The starting design is a 66-residue helical minibinder that rests against its target through helix 2, helix 3 and the acidic loop between them. The target is an N-acetyltransferase domain-containing protein from candidate division MSBL1, possibly just one domain of it. Every structure and every effect on binding described here comes from computation, not experiment.

Target sequence: MANFDPSYVNEIIEIEEEVFQDPWPGSLLRRIGKRNPKGFKVAISENRILGYAVGRVETKNGTSLGHLMDLAVDMEYRRRGVGSALLKEIGDYFEKKEAEGAWLEMRKGHQKARKFYQQNGYEKFDVKEGYYSDGTNAVIMSKELDI

Starting binder sequence: MSRRRRRRLERRIRRILNRKDRKYKKYSDEELDEMIDYLAAFGADDDDITDEELDVLIDMYIRMRR

Structure prediction before any mutation:
């Protein structure tokens, strides 16, 4: 595991475009990673990027929460624990920033993703209607953190 | 961020909001200040940020607020 480095960005972009139908622009991934590399965790093995997680801690009115904004694993390395390892690393980062909890949004009906987050201690917290541009609802998943 | 950069970013945000949604909600100055602070944490105040990048960040903020 490592924090973001600009040398990783091309492989990260390739994974982003492979995994998501509506990927973030590569320049935005680079910008976010350069601005907050500690919140951009990268799974590396033998000089190859296996996946990454992007998160941010926001503090409002004395409450700090970690937002898992993006999580992707190279399709060839799925089901090998890479996703869970990334969740642990970004969760540890949120805890170091004294976040009381973590949250994420995902497409409603994506049962594999829901099961994955549940196995990692996340629970359904809310549903937001029409959240995505295609009208799909989002499930909001959350987890209390031990700080 | 300087006052000049903040005003420039605000103007870009207003243009993007107007283009994205013909039913655009008018944002109060306080609501825009909160949005600007959120976006700046991701580098929205950088000189070379693009409208495409801003569009994604604005969408993320709006979706979070419902």
């Amino acid at each position: 595991m490592a924090n973001f480095d600009p040398s990783y960005v091309n492989e990260i972009i390739e994974i982003e475009e492979e995994v998501f139908q509506d990927p973030w622009p590569g320049s935005l991934l680079r910008r976010i990673g350069k601005r907050n590399p500690k919140g951009f965790k990268v799974a590396i093995s033998e000089n190859r990027i296996l996946g990454y997680a992007v998160g941010r801690v926001e503090t409002k009115n004395g409450t700090s929460l970690g937002h898992l904004m993006d999580l992707a694993v190279d399709m060839e390395y799925r089901r090998r624990g890479v996703g869970s390892a990334l969740l642990k690393e970004i969760g540890d980062y949120f805890e170091k920033k004294e976040a009381e909890g973590a949250w994420l949004e995902m497409r409603k009906g994506h049962q594999k993703a829901r099961k994955f987050y549940q196995q990692n201690g996340y629970e359904k917290f809310d549903v937001k209607e029409g959240y995505y541009s295609d009208g799909t609802n989002a499930v909001i998943m959350s987890k209390e953190l031990d700080i | 961020m300087s006052r000049r950069r903040r005003r420039r970013l605000e103007r870009r945000i207003r243009r993007i909001l107007n283009r994205k949604d013909r039913k655009y909600k008018k944002y109060s100055d306080e609501e825009l200040d909160e949005m600007i602070d959120y976006l700046a944490a991701f580098g929205a105040d950088d000189d070379d940020i693009t409208d495409e990048e801003l569009d994604v960040l604005i969408d993320m903020y709006i979706r979070m607020r419902r």

On helix 2, the binder's Phe42 lies against target Ile32, Arg56 and Met69. In the loop, its Asp45, Asp46 and Asp48 form salt bridges with Arg31 and Arg35, which project from a target helix. Binder Glu53, on helix 3, also pairs with Arg31 and hydrogen bonds to target Ser27 and the backbone of Leu28. Further along, binder Val56 and Leu57 cover that leucine, and Met60, Arg63 and Met64 reach target Met69, Tyr131 and Trp103, respectively.

Each trial makes its changes in the binder, building on the running best, which at first is the starting design.

## Trial 1: positions 64 and 66

What does p.Met64Gln/p.Arg66Gln do at the binder's C-terminal end? Predicted binding is improved, and both changes are carried forward. Met64 only rested against target Trp103, whereas Gln64 keeps that contact and adds packing and a hydrogen bond with target His67. Gln66, like the arginine before it, only grazes the target. An amide that can both pack and hydrogen bond plausibly suits position 64, although the paired changes cannot be credited separately.

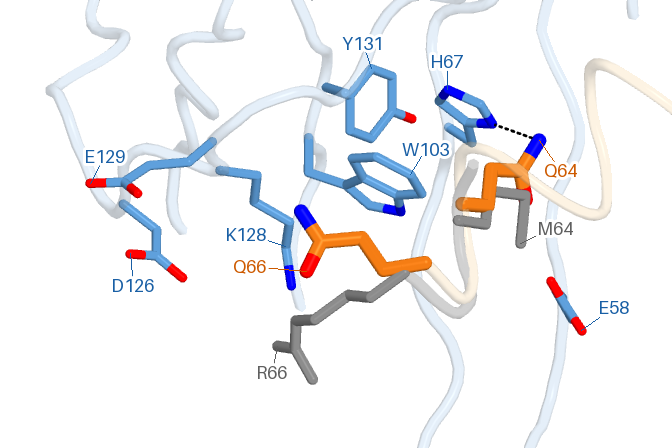
The p.Met64Gln/p.Arg66Gln changes near target His67, Trp103 and Lys128, with old side chains in gray, new ones in orange and target residues in blue. Dashes in these pictures mark polar contacts in a single prediction; the text counts only contacts that most of the models share.

## Trial 2: positions 52 and 56

How does p.Glu52Asp/p.Val56Arg fare on helix 3? It scores below the running best and is dropped. The shorter Asp52 largely loses contact with target Pro25. Arg56 of the binder keeps valine's contacts with target Pro25 and Leu28, adding a salt bridge to Asp22 and a hydrogen bond to the Pro23 backbone. Those bonds may not repay the lost packing or the cost of holding a long, charged side chain on a nonpolar patch.

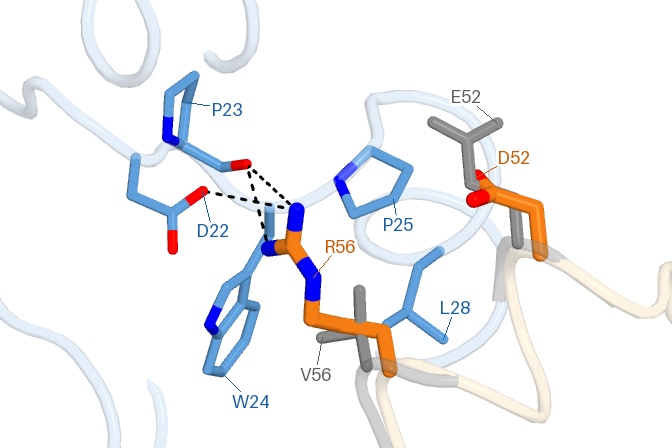
The p.Glu52Asp/p.Val56Arg changes beside target Asp22, Pro23, Pro25 and Leu28.

## Trial 3: position 47

Does p.Asp47Glu, in the loop, make a difference? Predicted binding is essentially unchanged, so Asp47 stays. Neither acid holds a steady contact with the target, and the extra methylene apparently has nothing to act on.

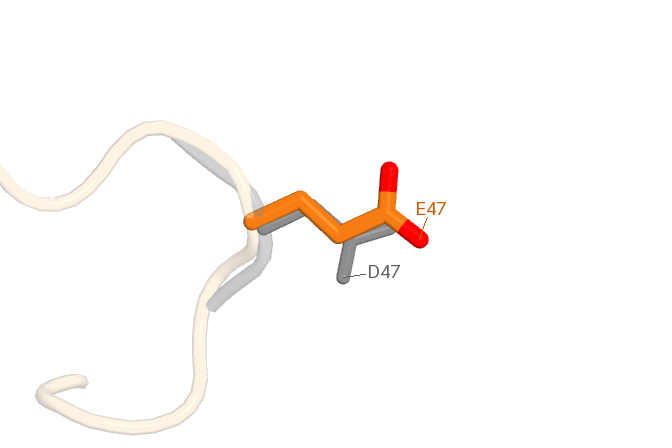
The p.Asp47Glu change, with no target residue close enough to draw.

## Trial 4: position 41

What comes of p.Ala41Ser on helix 2? The variant ranks higher and becomes the running best. Alanine only brushed target Arg35 and Arg56, while serine hydrogen bonds to Arg56 and, through its backbone, to Arg35. A small hydroxyl seems well suited to accepting a bond from arginine here. The gain comes even though binder Tyr38, Asp45 and Glu53 each give up a contact.

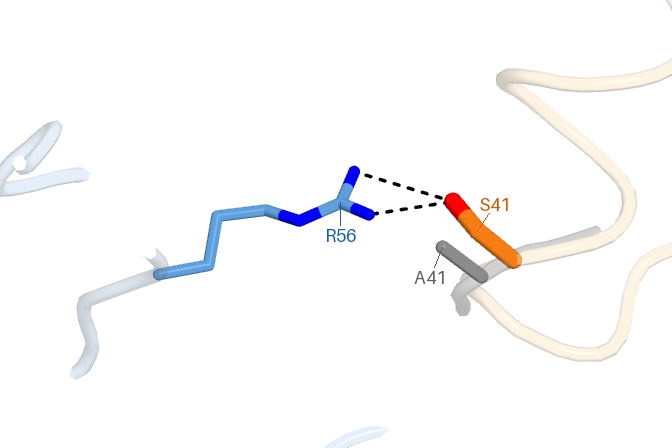
The p.Ala41Ser change next to target Arg56.

## Trial 5: position 38

And p.Tyr38Phe, one turn earlier? Predicted binding is reduced, and tyrosine is kept. Phe38 settles against target Arg56, where tyrosine only skirted Arg56 and Glu58. Elsewhere some contacts form, while binder Ser41 loses its backbone bond to target Arg35 and binder Arg63 leaves target Tyr132. The hydroxyl may suit these charged surroundings, but the contacts give no clear explanation.

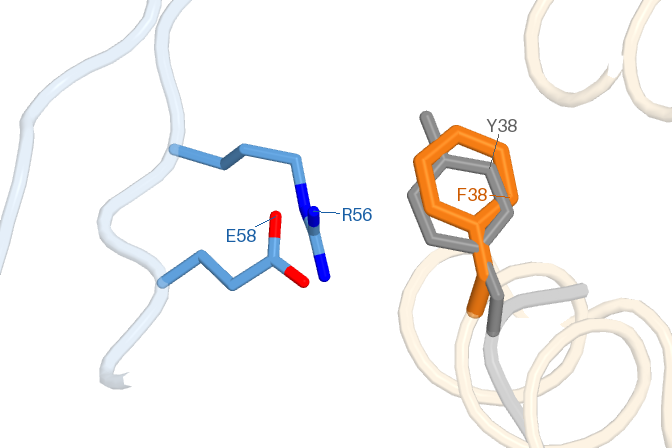
The p.Tyr38Phe change beside target Arg56 and Glu58.

## Trial 6: positions 42 and 46

Where does p.Phe42Glu/p.Asp46Glu rank? It ranks far lower than the running best and is discarded. Glu42 forms a salt bridge with target Arg56 but gives up phenylalanine's packing on Ile32 and Met69. Glu46 retains both salt bridges to target Arg31 and Arg35. The likelier culprit is therefore position 42, where a charge replaces a ring that covered hydrophobic surface.

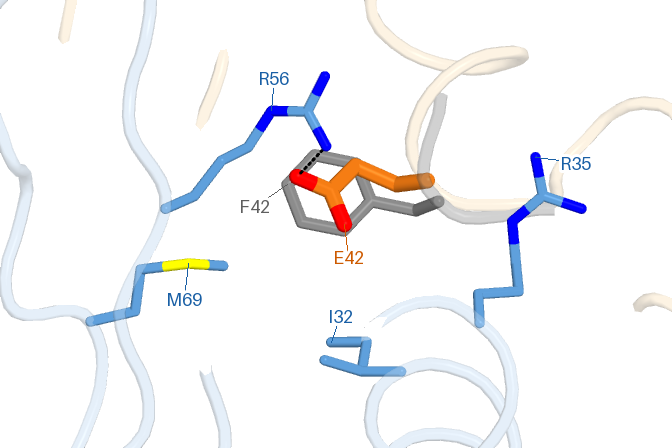
The p.Phe42Glu change among target Ile32, Arg35, Arg56 and Met69.

## Trial 7: positions 46 and 65

What is the effect of p.Asp46His/p.Arg65Phe? The pair scores below the running best, and neither change is kept. His46, probably uncharged, loses the salt bridges to target Arg31 and Arg35. Phe65 removes a positive charge near target Lys60 but makes only glancing contact. Any relief from that repulsion seems too small to offset the loss of the acid.

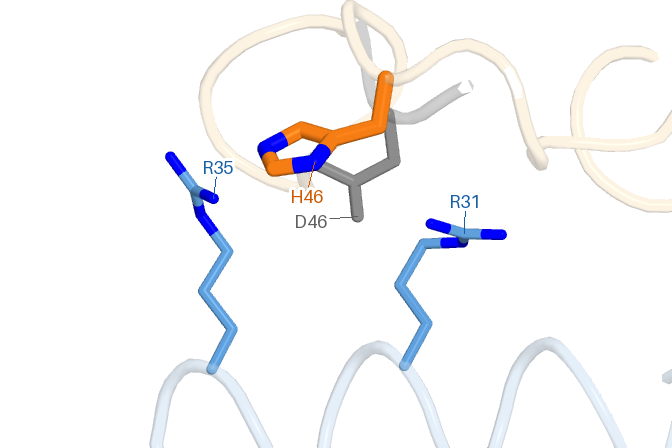
The p.Asp46His change facing target Arg31 and Arg35.

## Trial 8: position 43

What happens with p.Gly43Leu in the loop? Predicted binding is greatly reduced, so glycine remains. Where glycine lay lightly against target Arg31 and Arg35, Leu43 makes a backbone hydrogen bond to Arg35. However, binder Ala40 loses its own bond to Arg35, and Asp46 loses both salt bridges, although Asp47 picks up one with Arg31. Glycine probably allows a loop shape or close approach that leucine disturbs.

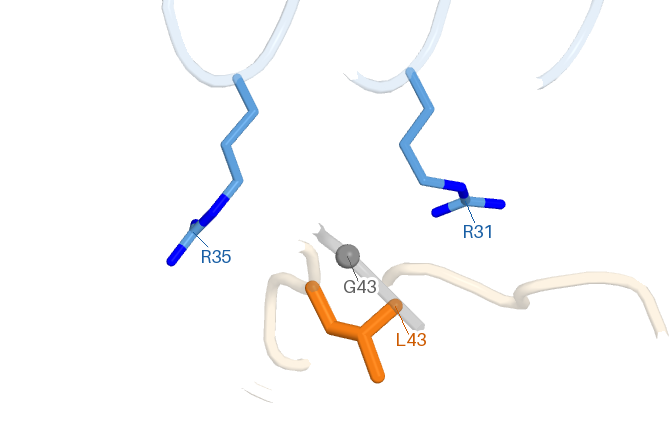
The p.Gly43Leu change near target Arg31 and Arg35.

## Trial 9: positions 45 and 53

How does p.Asp45Glu/p.Glu53Lys compare? It scores far below the running best and is set aside. No reliable bound structure emerges, so only the old contacts offer clues. Asp45 was marginal, whereas Glu53 paired with target Arg31 and nestled against Ser27 and Leu28. Lysine there would be expected to repel the arginine, making it the stronger suspect.

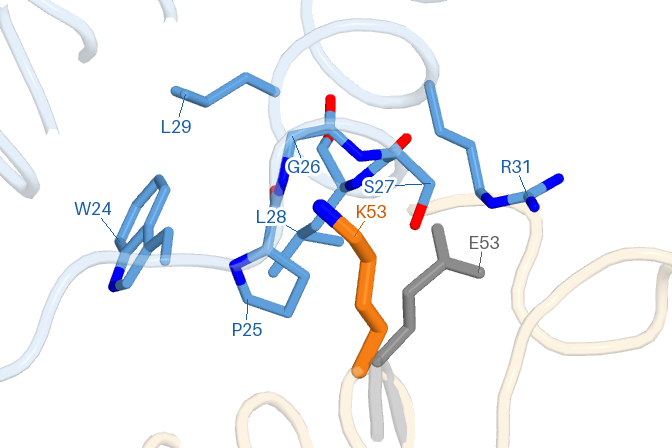
The p.Glu53Lys change laid onto the earlier design's pose, near target Ser27, Leu28 and Arg31.

## Trial 10: positions 38 and 46

What about p.Tyr38Arg/p.Asp46Ser? This variant ranks far lower and is dropped, with no trustworthy placement on the target. Ser46 cannot supply aspartate's salt bridges to target Arg31 and Arg35, and Arg38 brings positive charge where tyrosine lay near target Arg56 and Glu58. Either change could contribute, as both make the binder more positive opposite an arginine-rich surface.

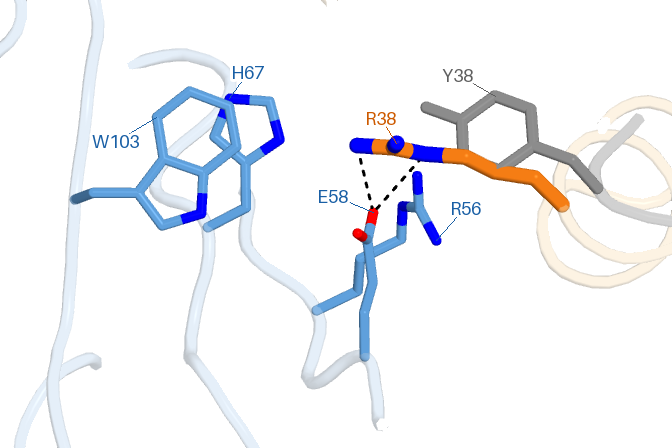
The p.Tyr38Arg change with target Arg56, Glu58, His67 and Trp103.

## Trial 11: position 53

What does p.Glu53Tyr do by itself? Predicted binding is sharply reduced, and glutamate stays. The variant cannot be positioned with confidence, so its contacts are unknown. This single change shows that the position matters even without a charge reversal. A bulky, neutral ring presumably cannot replace an acid that both pairs with target Arg31 and accepts a hydrogen bond from the Leu28 backbone.

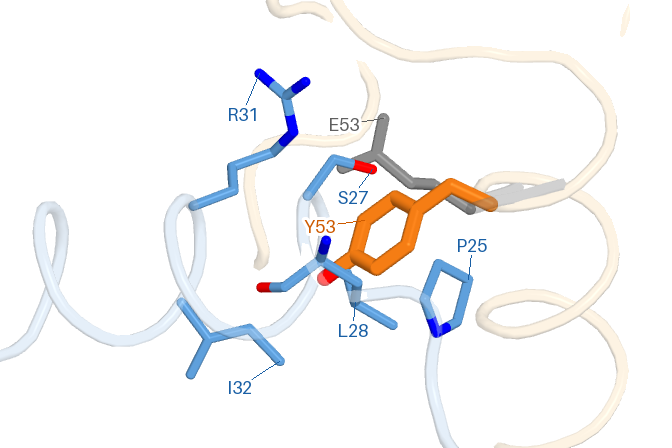
The p.Glu53Tyr change laid onto the earlier design's pose, near target Ser27, Leu28 and Arg31.

## Trial 12: positions 46 and 63

How does p.Asp46Glu/p.Arg63Ile turn out? It scores above the running best, and both changes are adopted. Glu46 preserves the salt bridges to target Arg31 and Arg35. Arg63 rested on target Tyr131 and Tyr132, whereas Ile63 sits among Trp103, Glu105, Lys128, Tyr131 and Ile140. Binder Asp59 also gains a backbone hydrogen bond to Tyr131, while binder Ala40 and Ser41 lose theirs to Arg35.

A branched hydrophobic side chain filling this pocket is the likely source of the gain, though it is not tested alone. The presence of Glu46 here also strengthens the case against Glu42 in trial 6.

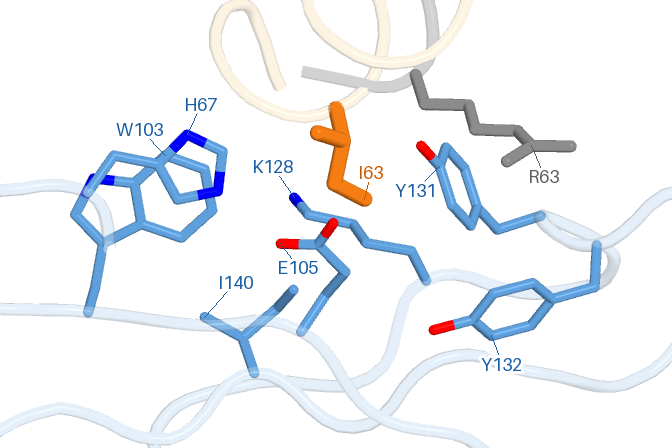
The p.Arg63Ile change among target Trp103, Glu105, Lys128, Tyr131 and Ile140.

## Trial 13: position 49

Does p.Ile49Leu matter in the loop? It does: the variant ranks lower, and isoleucine is retained. Both isomers lie against target Arg31, but with leucine, binder Glu46 loses its salt bridge to that arginine and Asp48 its backbone hydrogen bond. Binder Phe42 gains a backbone bond to Arg31 instead. Isoleucine's branching close to the main chain may help hold the loop's acids in place.

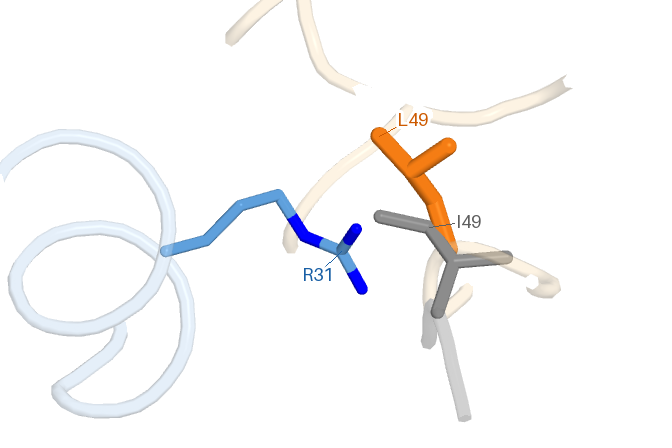
The p.Ile49Leu change beside target Arg31.

## Trial 14: positions 53 and 59

What follows from p.Glu53Arg/p.Asp59Glu on helix 3? Predicted binding is greatly reduced, and the pair is rejected. There is no dependable model of the complex. Asp59 met target Tyr131 through packing and a backbone bond, which glutamate could in principle keep. Arg53, however, would put a like charge beside target Arg31. As with lysine and tyrosine, losing the acid at position 53 is the probable cause.

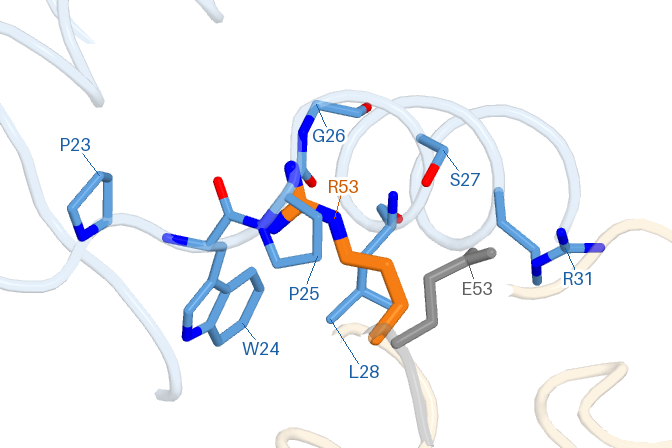
The p.Glu53Arg change laid onto the earlier design's pose, near target Ser27, Leu28 and Arg31.

## Trial 15: position 47

What does p.Asp47Glu do in the present running best? It scores about level, and Asp47 again stays. As before, neither side chain engages the target steadily, so the length of this acid appears unimportant.

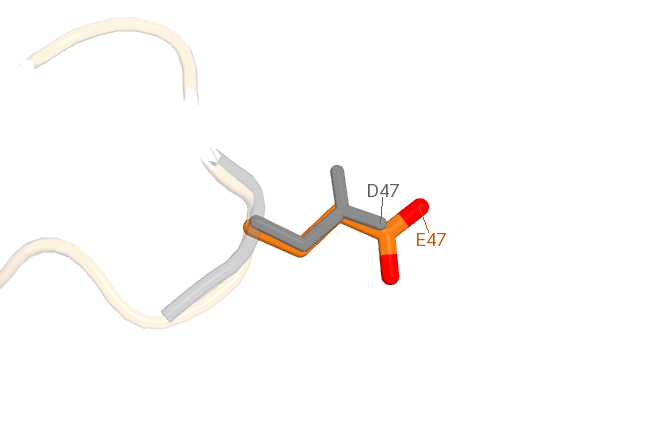
The p.Asp47Glu change, with no target residue near enough to show.

## Trial 16: positions 46 and 64

Where does p.Glu46Asp/p.Gln64Arg land? It lands below the running best, which keeps Glu46 and Gln64. Asp46 makes the same salt bridges to target Arg31 and Arg35. Arg64 remains against target Trp103 and adds a salt bridge to Glu58, with which binder Tyr38 now forms a hydrogen bond. These contacts do not account for the drop, a reminder that an extra salt bridge need not improve predicted binding.

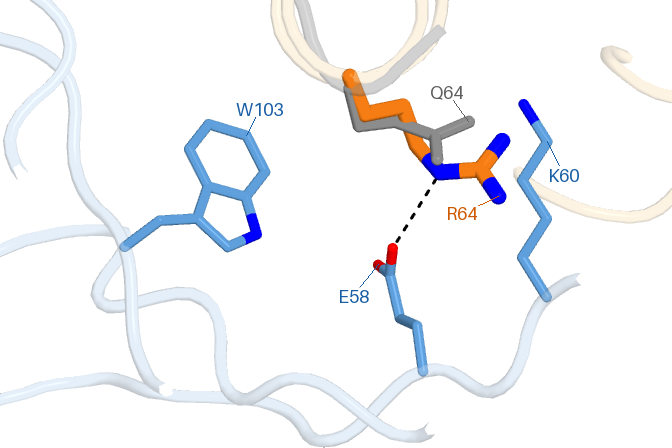
The p.Gln64Arg change near target Glu58, Lys60 and Trp103.

## Trial 17: positions 31 and 65

What is the result of p.Glu31Gln/p.Arg65Tyr? Predicted binding is about the same, and neither change is carried forward. Binder position 31, on helix 2, has no lasting target contact with either side chain. Tyr65 removes the like charge near target Lys60 but finds no steady partner, which suggests that this repulsion costs little.

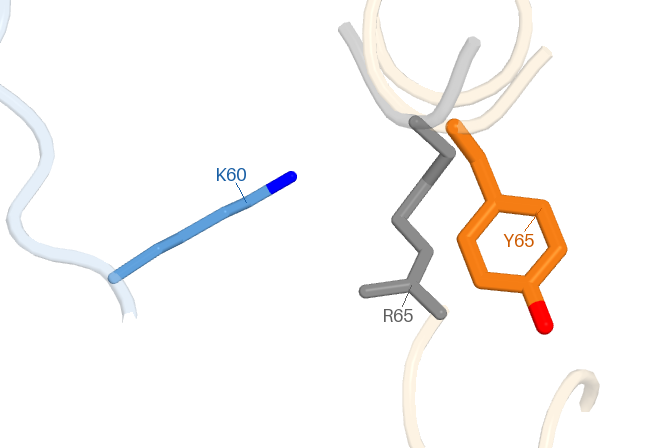
The p.Arg65Tyr change near target Lys60.

## Trial 18: positions 42 and 63

How does p.Phe42Leu/p.Ile63Val perform? It ranks lower, so Phe42 and Ile63 remain. Leu42 still meets target Arg56 and Met69 but no longer reaches Ile32. Val63 keeps target Trp103, Glu105 and Tyr131 while losing Lys128 and Ile140. Both smaller side chains seem to underfill their sites, despite contacts gained elsewhere, and their separate costs are unknown.

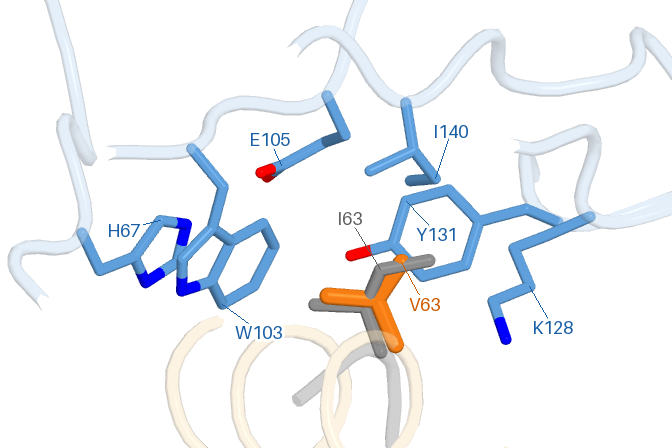
The p.Ile63Val change among target Trp103, Glu105, Lys128, Tyr131 and Ile140.

## What the predictions favor

The best design overall comes from trial 12 and carries p.Ala41Ser/p.Asp46Glu/p.Arg63Ile/p.Met64Gln/p.Arg66Gln. It ranks far higher than the starting design, and its interface is predicted with confidence.

Final binder sequence: MSRRRRRRLERRIRRILNRKDRKYKKYSDEELDEMIDYLASFGADEDDITDEELDVLIDMYIIQRQ

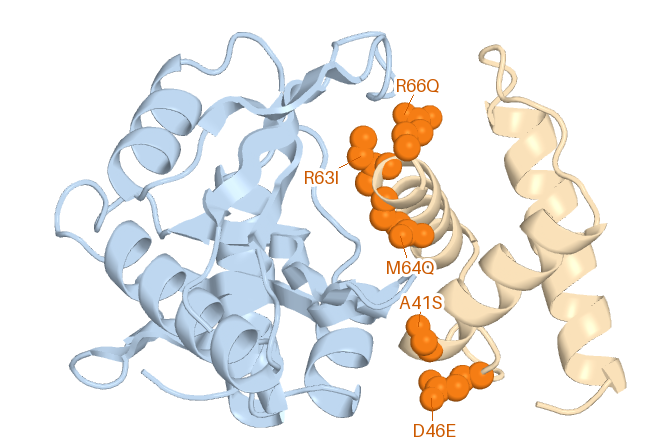
The whole final complex, with the target in pale blue, the binder in pale orange and side chains that differ from the start as orange spheres.

Opposite target Arg31 and Arg35, the predictions favor acids: glutamate at binder position 53 and either acid at 46, with Asp48 alongside. Gly43 and Ile49 appear to keep this loop in a shape that presents its charges.

On the nonpolar surfaces, they favor side chains large enough to fill the space: Phe42 against target Ile32 and Met69, and Ile63 in the pocket lined by Trp103, Tyr131 and Ile140. Binder Val56, Leu57 and Met60 cover the patch formed by target Trp24, Leu28 and Met69. Neutral polar groups suit the edges, with serine at 41 bonding to target Arg56, tyrosine at 38 beside Glu58, and glutamine at 64 against Trp103. Binder positions 31, 47 and 65 seem tolerant of the changes tried.

The predictions argue against removing or reversing the charge at 46 or 53, adding bulk at 43, shrinking 42 and 63 together, or trading hydrophobic packing for a new salt bridge.